A tryptophan on a helix, beside a short strand, marks the binding site on this target, a bacterial HicB-like antitoxin domain-containing protein.

Target: MLPFEVHLFYSEEDEGFIATVHELAGCSAFGKTAEEALKEVEVAAKLWIQAAKKEKREIPEPIMSKKFSGKFALRMPKELHRELERESKEQGVSLNQWILFKLAYEKPIPIFKKRRAA

Starting 92-residue minibinder: SMLEELIKRFNLRFIDEDEEYKTYRSELEIEGKEFIANLTVSKDNKPLVYDIRDKADKSIIFFFVGRSNKDADEIESIKKMLIRKMKRRLRQ

A model of the two together, with the target as the first chain:
Amino acid sequence: MLPFEVHLFYSEEDEGFIATVHELAGCSAFGKTAEEALKEVEVAAKLWIQAAKKEKREIPEPIMSKKFSGKFALRMPKELHRELERESKEQGVSLNQWILFKLAYEKPIPIFKKRRAA
Amino acid sequence: SMLEELIKRFNLRFIDEDEEYKTYRSELEIEGKEFIANLTVSKDNKPLVYDIRDKADKSIIFFFVGRSNKDADEIESIKKMLIRKMKRRLRQ
């Protein structure tokens, strides 16, 4: 199997397993067993890639092999920008550091739960 | 043959052939929107893939392996499954 992400699930409607390849649009296979579905999806992925090459379409990069620089441009509403700037100054940190703190710390509203530390 | 039966049932026409595969195509209308469907077969005419694409930009919506050594009914069952899934997607 190529290093793509495969999703496998049981479909009650189709009475069997469906395997899909996340990176390859529409790429899937069916099997009465999970093993069968996984075998067939490998065939589907190979044929999908062959069709894409023949049609001169780009082959998606496996998500697990992507490289990230850690840098990107962020656009936001002006009011949010002002609020973040104000907060960062209050906290004595840079805007970038404050945004990173909020992103790394931010969770759905934590209710008085001890287990929210998981 | 199974291929000849599928060509009749699915109203397929020959499109292209390379060194490994032959491609047959039909048009589909589902919930008022137009698609194309391809049946890819081996050189010895065994069905390998049934795919459904947007007619305008050819983007792949379904690309599904259906290996049947028995009969065209199994391939038709796969087609029915994919059309049902397409209808559900379009109604959302």

All structures and effects of mutations here are computed predictions, not measurements. Each design mutates the incumbent, the best binder so far. Residues are the binder's unless marked as the target's.

## Design 1

Problem: Glu20 grazes target Gln50, and helical Met81 rests against target Asp14. With both mutated to Gln, is the binder a weaker or stronger predicted partner?

Solution: Weaker, it appears. No reliable pose emerges, and neither mutation can be singled out.

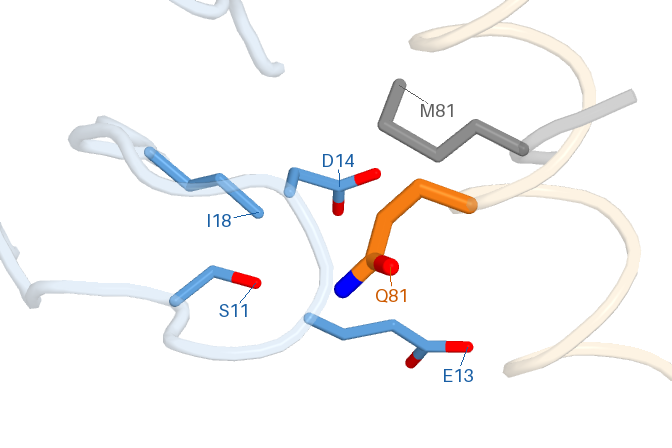
Met81 to Gln, with the old side chain gray, the new one orange, and target Ser11, Glu13, Asp14 and Ile18 blue. Dashes in these pictures mark polar contacts in a single prediction; the text follows the consensus of the predictions, so the two can differ.

## Design 2

Problem: Strand residue Val49 leans on target Leu47, while helical Met86 has no lasting target contact. If I introduce Val49 to Ala and Met86 to Leu, does predicted binding go down?

Solution: No, it goes up, and both mutations are kept. Ala49 only skims target Leu47, but Lys58 now meets target Glu55, and Asp57 gains a backbone hydrogen bond to target Arg57. Either mutation may help this loop settle.

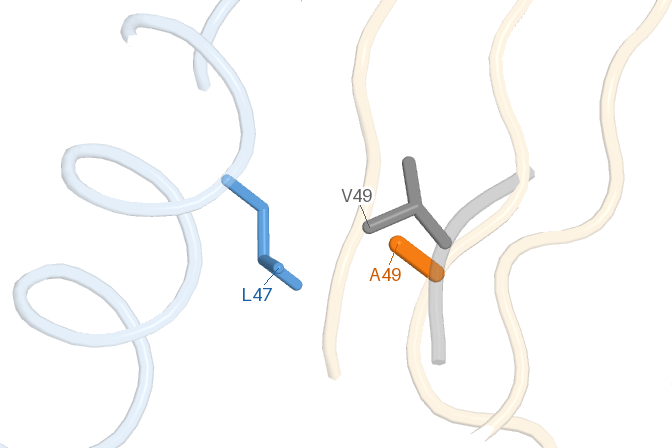
Val49 to Ala beside target Leu47.

## Design 3

Problem: Strand residues Thr40 and Leu48 brush target Leu47; helical Arg84 and Arg88 form salt bridges with target Glu13. For Thr40 to Lys, Leu48 to Ala, Arg84 to Tyr and Arg88 to His, indicate the direction of any change in binding.

Solution: Downward: predicted binding deteriorates sharply, with no dependable pose. Losing positive charge near target Glu13 is one possible cause.

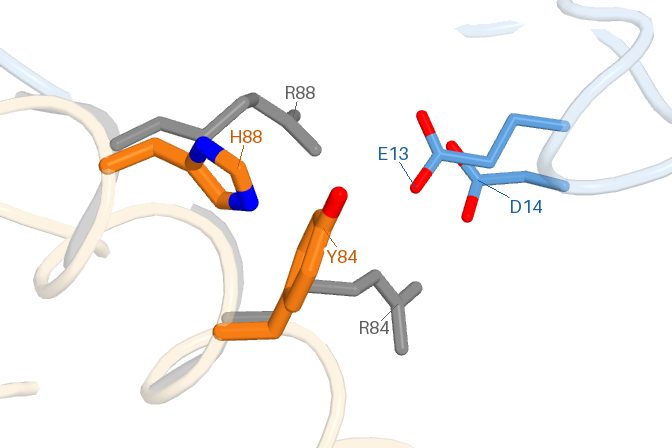
Arg84 to Tyr and Arg88 to His, overlaid on the earlier pose near target Glu13 and Asp14.

## Design 4

Problem: Loop residue Arg67 lies against target Phe30. Is the Arg67 to Ile variant a weaker or stronger partner?

Solution: Much weaker, the prediction suggests, and its placement is uncertain. Arginine can stack on an aromatic ring, which may steady the incumbent's pose.

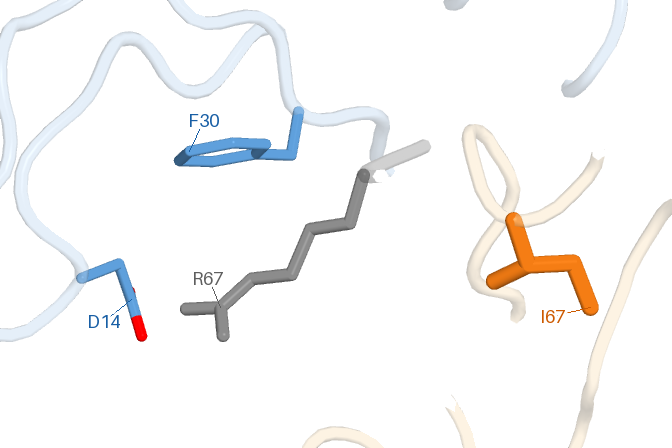
Arg67 to Ile, overlaid on the earlier pose near target Asp14 and Phe30.

## Design 5

Problem: Thr40 lightly touches target Leu47. If I introduce Thr40 to Tyr, does modelled binding go down?

Solution: Yes, it drops. Tyr40 just reaches target Glu55, while Tyr21 loses its packing against target Leu47 and Gln50. The larger ring may disturb this region, outweighing contacts gained at target Glu13 and Asp14.

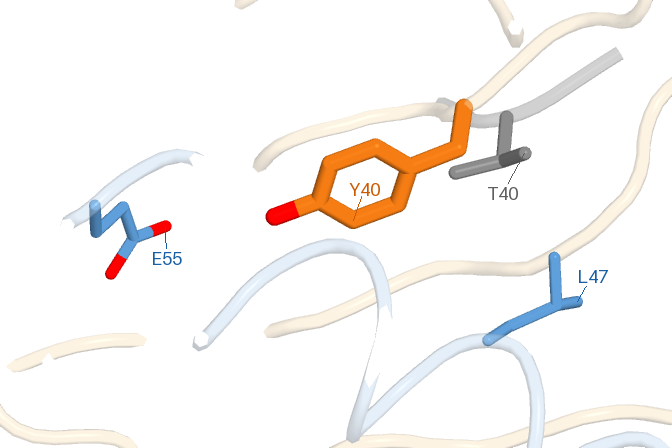
Thr40 to Tyr with target Leu47 and Glu55.

## Design 6

Problem: Asp18 pairs with target Lys54, Ile60 contacts target Trp48, and Met81 grazes target Asp14. Phe63 covers target Leu47 and Trp48 and bonds backbone to backbone with target Gly26 and Ser28. For Asp18 to Asn, Ile60 to Ser, Phe63 to Asp and Met81 to Arg, which way does binding move?

Solution: Downward: computed binding falls steeply, leaving no trustworthy pose. Polar side chains probably suit the hydrophobic patch poorly, though no mutation is isolated.

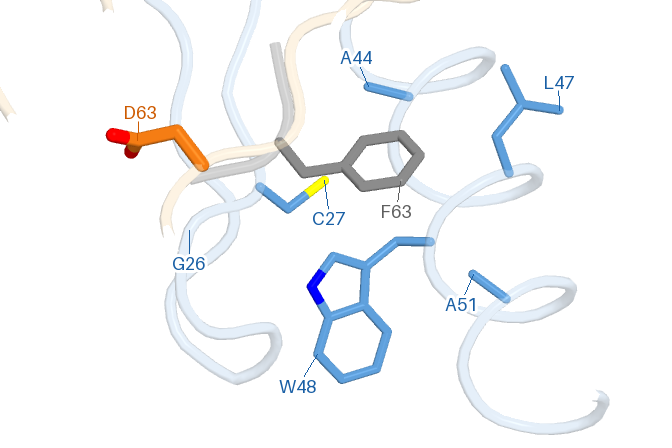
Phe63 to Asp near target Gly26, Leu47 and Trp48.

## Design 7

Problem: Thr40 skims target Leu47, and Arg67 rests on target Phe30. Does combining Thr40 to Tyr with Arg67 to Ile make a weaker or stronger predicted partner?

Solution: Far weaker, it appears, with no settled pose. In this background, neither mutation compensates for the other.

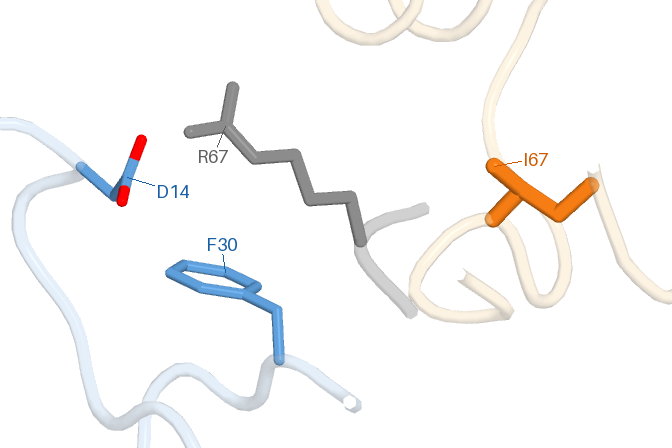
Arg67 to Ile, superimposed on the earlier pose beside target Asp14 and Phe30.

## Design 8

Problem: Strand residue Phe64 lies across target Ser28, Ala29 and Phe30; Arg88 pairs with target Glu13. If I introduce Phe64 to Lys and Arg88 to Leu, does binding go down?

Solution: Yes, it is predicted to drop greatly, and the pose is unresolved. Lost aromatic packing, the lost salt bridge or both could be responsible.

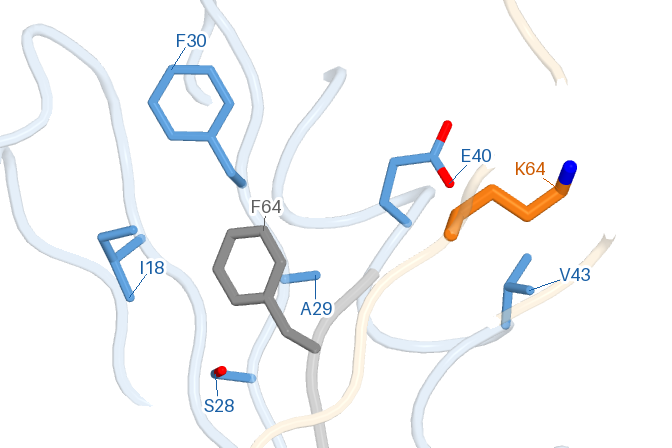
Phe64 to Lys, overlaid on the earlier pose near target Ser28, Ala29 and Phe30.

## Design 9

Problem: In a loop, Lys58 contacts target Glu55 and Ser59 brushes target Arg57. For Lys58 to Arg with Ser59 to Val, indicate the direction of any change in binding.

Solution: Downward: modelled binding deteriorates severely, without a reliable pose. Charge is preserved, so the loop may be sensitive to bulk or branching.

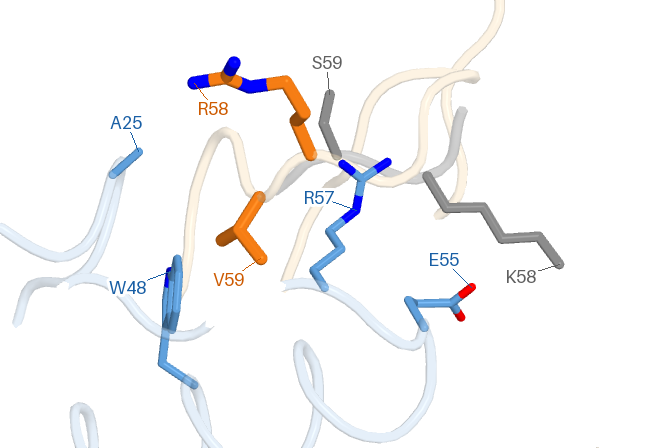
Lys58 to Arg and Ser59 to Val, overlaid on the earlier pose near target Glu55 and Arg57.

## Design 10

Problem: Phe63 pairs with the target strand and covers target Leu47 and Trp48; Lys85 has no stable target contact. Do Phe63 to Ile and Lys85 to Arg make a weaker or stronger partner?

Solution: Weaker, by prediction. Ile63 keeps the backbone bonds and touches target Cys27 and Leu47, and Arg85 pairs with target Asp14. However, position 63 loses target Trp48, and salt bridges to target Lys54 and Glu55 disappear, which probably costs more.

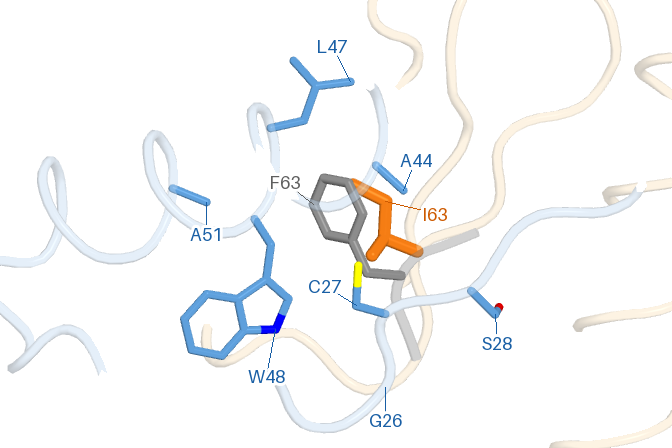
Phe63 to Ile among target Cys27, Ser28, Leu47 and Trp48.

## Design 11

Problem: Loop residue Asp57 makes a backbone hydrogen bond to target Arg57. If I introduce Asp57 to His, does predicted binding go down?

Solution: Yes, it drops sharply, and no clear pose remains. Aspartate may shape the loop or complement the arginine's charge.

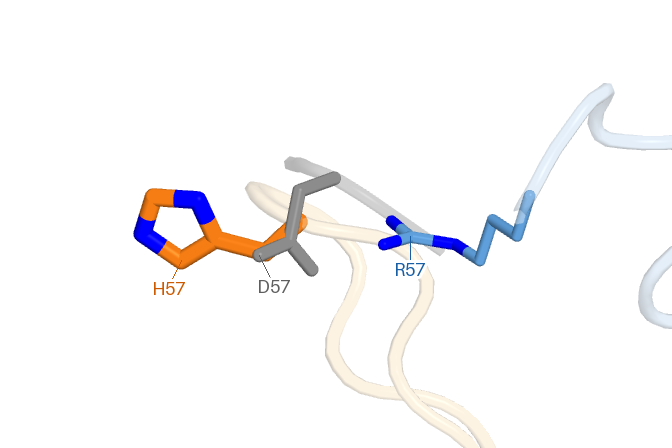
Asp57 to His, overlaid on the earlier pose beside target Arg57.

## Design 12

Problem: Loop residue Glu20 forms a salt bridge with target Lys46. For Glu20 to Lys, indicate the direction of any change in binding.

Solution: No directional change: predicted binding is about the same, and the incumbent stays. Lys20 now sits near a like charge, target Lys46, suggesting that the bridge contributes little.

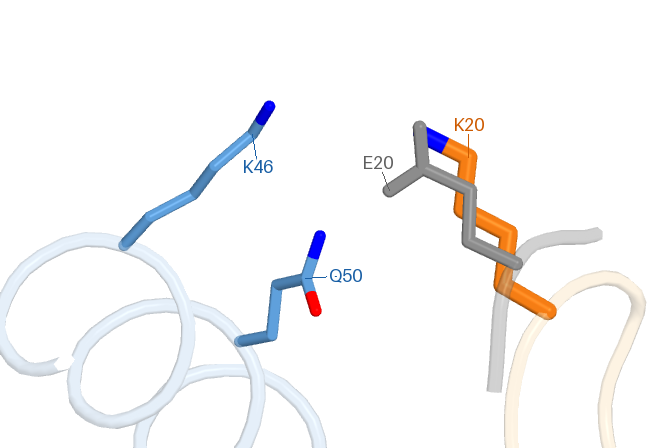
Glu20 to Lys with target Lys46 and Gln50.

## Design 13

Problem: Phe14, in the first strand, has no persistent target contact. Is the Phe14 to Leu variant a weaker or stronger predicted partner?

Solution: Stronger, it appears, and it becomes the incumbent. Leu14 also stays clear of the target, but Asp16 now meets target Lys54 and Arg25 pairs with target Glu55. The effect is presumably indirect, perhaps through repacking of the binder's sheet.

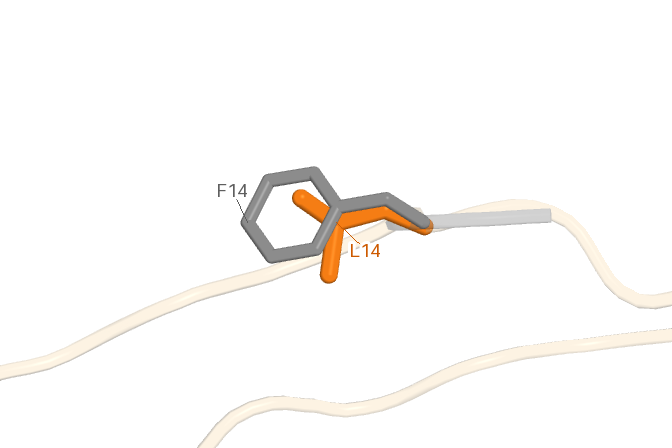
Phe14 to Leu, with no target residue near enough to draw.

## Design 14

Problem: Arg67 now only grazes target Phe30. If I introduce Arg67 to Ile into this incumbent, does binding go down?

Solution: Yes, computed binding falls heavily, with no dependable pose. So faint a contact does not explain the loss.

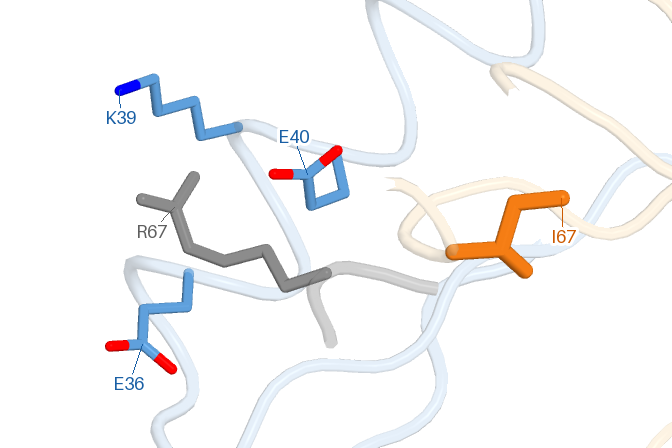
Arg67 to Ile, overlaid on the earlier pose near target Glu36, Lys39 and Glu40.

## Design 15

Problem: Thr40 brushes target Leu47, Ile60 rests on target Trp48, Arg67 skims target Phe30, and helical Lys79 has no regular target contact. For Thr40 to Tyr, Ile60 to Lys, Arg67 to Ile and Lys79 to Arg, which way does binding move?

Solution: Upward: predicted binding improves greatly, and all four mutations are kept. The pose shifts. Tyr40 sits against target Leu47, Ile67 makes a backbone hydrogen bond to target Glu40, and neither Lys60 nor Arg79 holds a target contact.

The pairing strand appears to slip by one residue: Phe64 takes over from Phe63, and Ile61 now meets target Trp48. This new register may explain why Tyr40 and Ile67 are accommodated after faring poorly before, but no single mutation can take the credit.

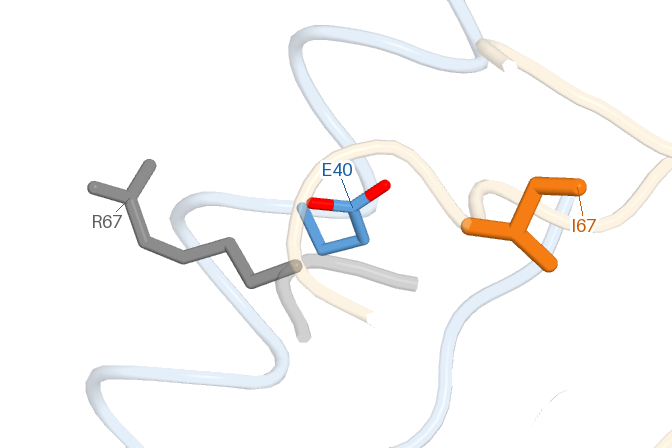
Arg67 to Ile beside target Glu40, with the old binder laid onto the new pose.

## Design 16

Problem: Strand residue Arg53 pairs with target Glu55 but lies near positively charged target Arg57. Loop residue Asn69 hydrogen-bonds to target Glu36 and touches target Glu40. Do Arg53 to Tyr and Asn69 to Arg make a weaker or stronger predicted partner?

Solution: Weaker, it appears. Tyr53 only grazes target Glu55 and Arg57. Arg69 gains a backbone hydrogen bond to target Glu40, but loses target Glu36 and approaches target Lys39. Lost polar contacts and this repulsion probably outweigh gains elsewhere.

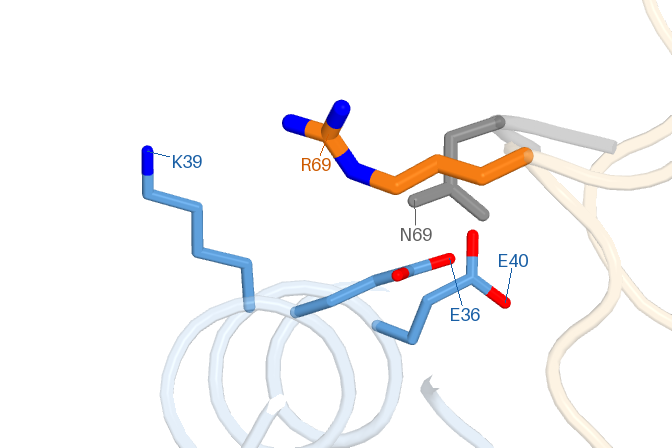
Asn69 to Arg with target Glu36, Lys39 and Glu40.

## What the target wants

Design 15 is the best overall, with far better predicted binding than the start. It carries Phe14 to Leu, Thr40 to Tyr, Val49 to Ala, Ile60 to Lys, Arg67 to Ile, Lys79 to Arg and Met86 to Leu.

Final sequence: SMLEELIKRFNLRLIDEDEEYKTYRSELEIEGKEFIANLYVSKDNKPLAYDIRDKADKSKIFFFVGISNKDADEIESIRKMLIRKLKRRLRQ

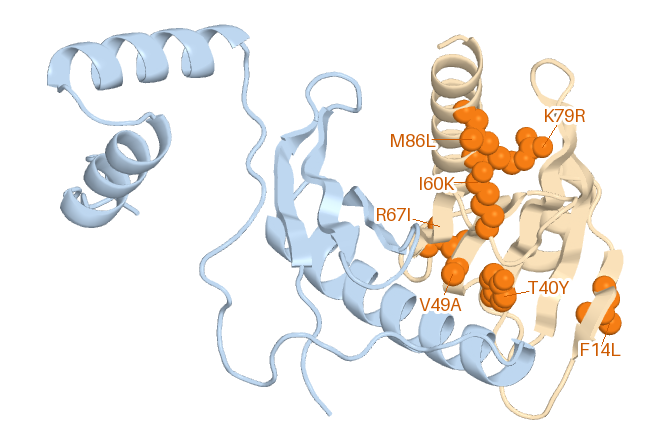
The final complex, with the target pale blue, the binder pale orange, and side chains that differ from the start as orange spheres.

The predictions favor a binder strand that pairs with the backbone of target Gly26 and Ser28, here through Phe64 and Gly66. Beside it, target Leu47 and Trp48 call for hydrophobic cover: aromatic Phe64 spans both, Ile61 meets the tryptophan, and Tyr21, Tyr40 and Leu48 surround the leucine.

Around this core, they favor complementary polar groups. Acidic Asp16 and Asp18 face target Lys54, while basic Arg53, Lys85 and Arg88 face target Glu55, Asp14 and Glu13, respectively. The loop from Ile67 to Lys70 hydrogen-bonds to target Glu36 and Glu40.

They disfavor replacing the pairing strand's aromatics, removing positive charge near target Glu13, or altering Asp57 to Ser59, although most of that evidence comes from combined mutations. Context matters too: mutations that lower predicted binding alone can belong to a better design once the pose changes.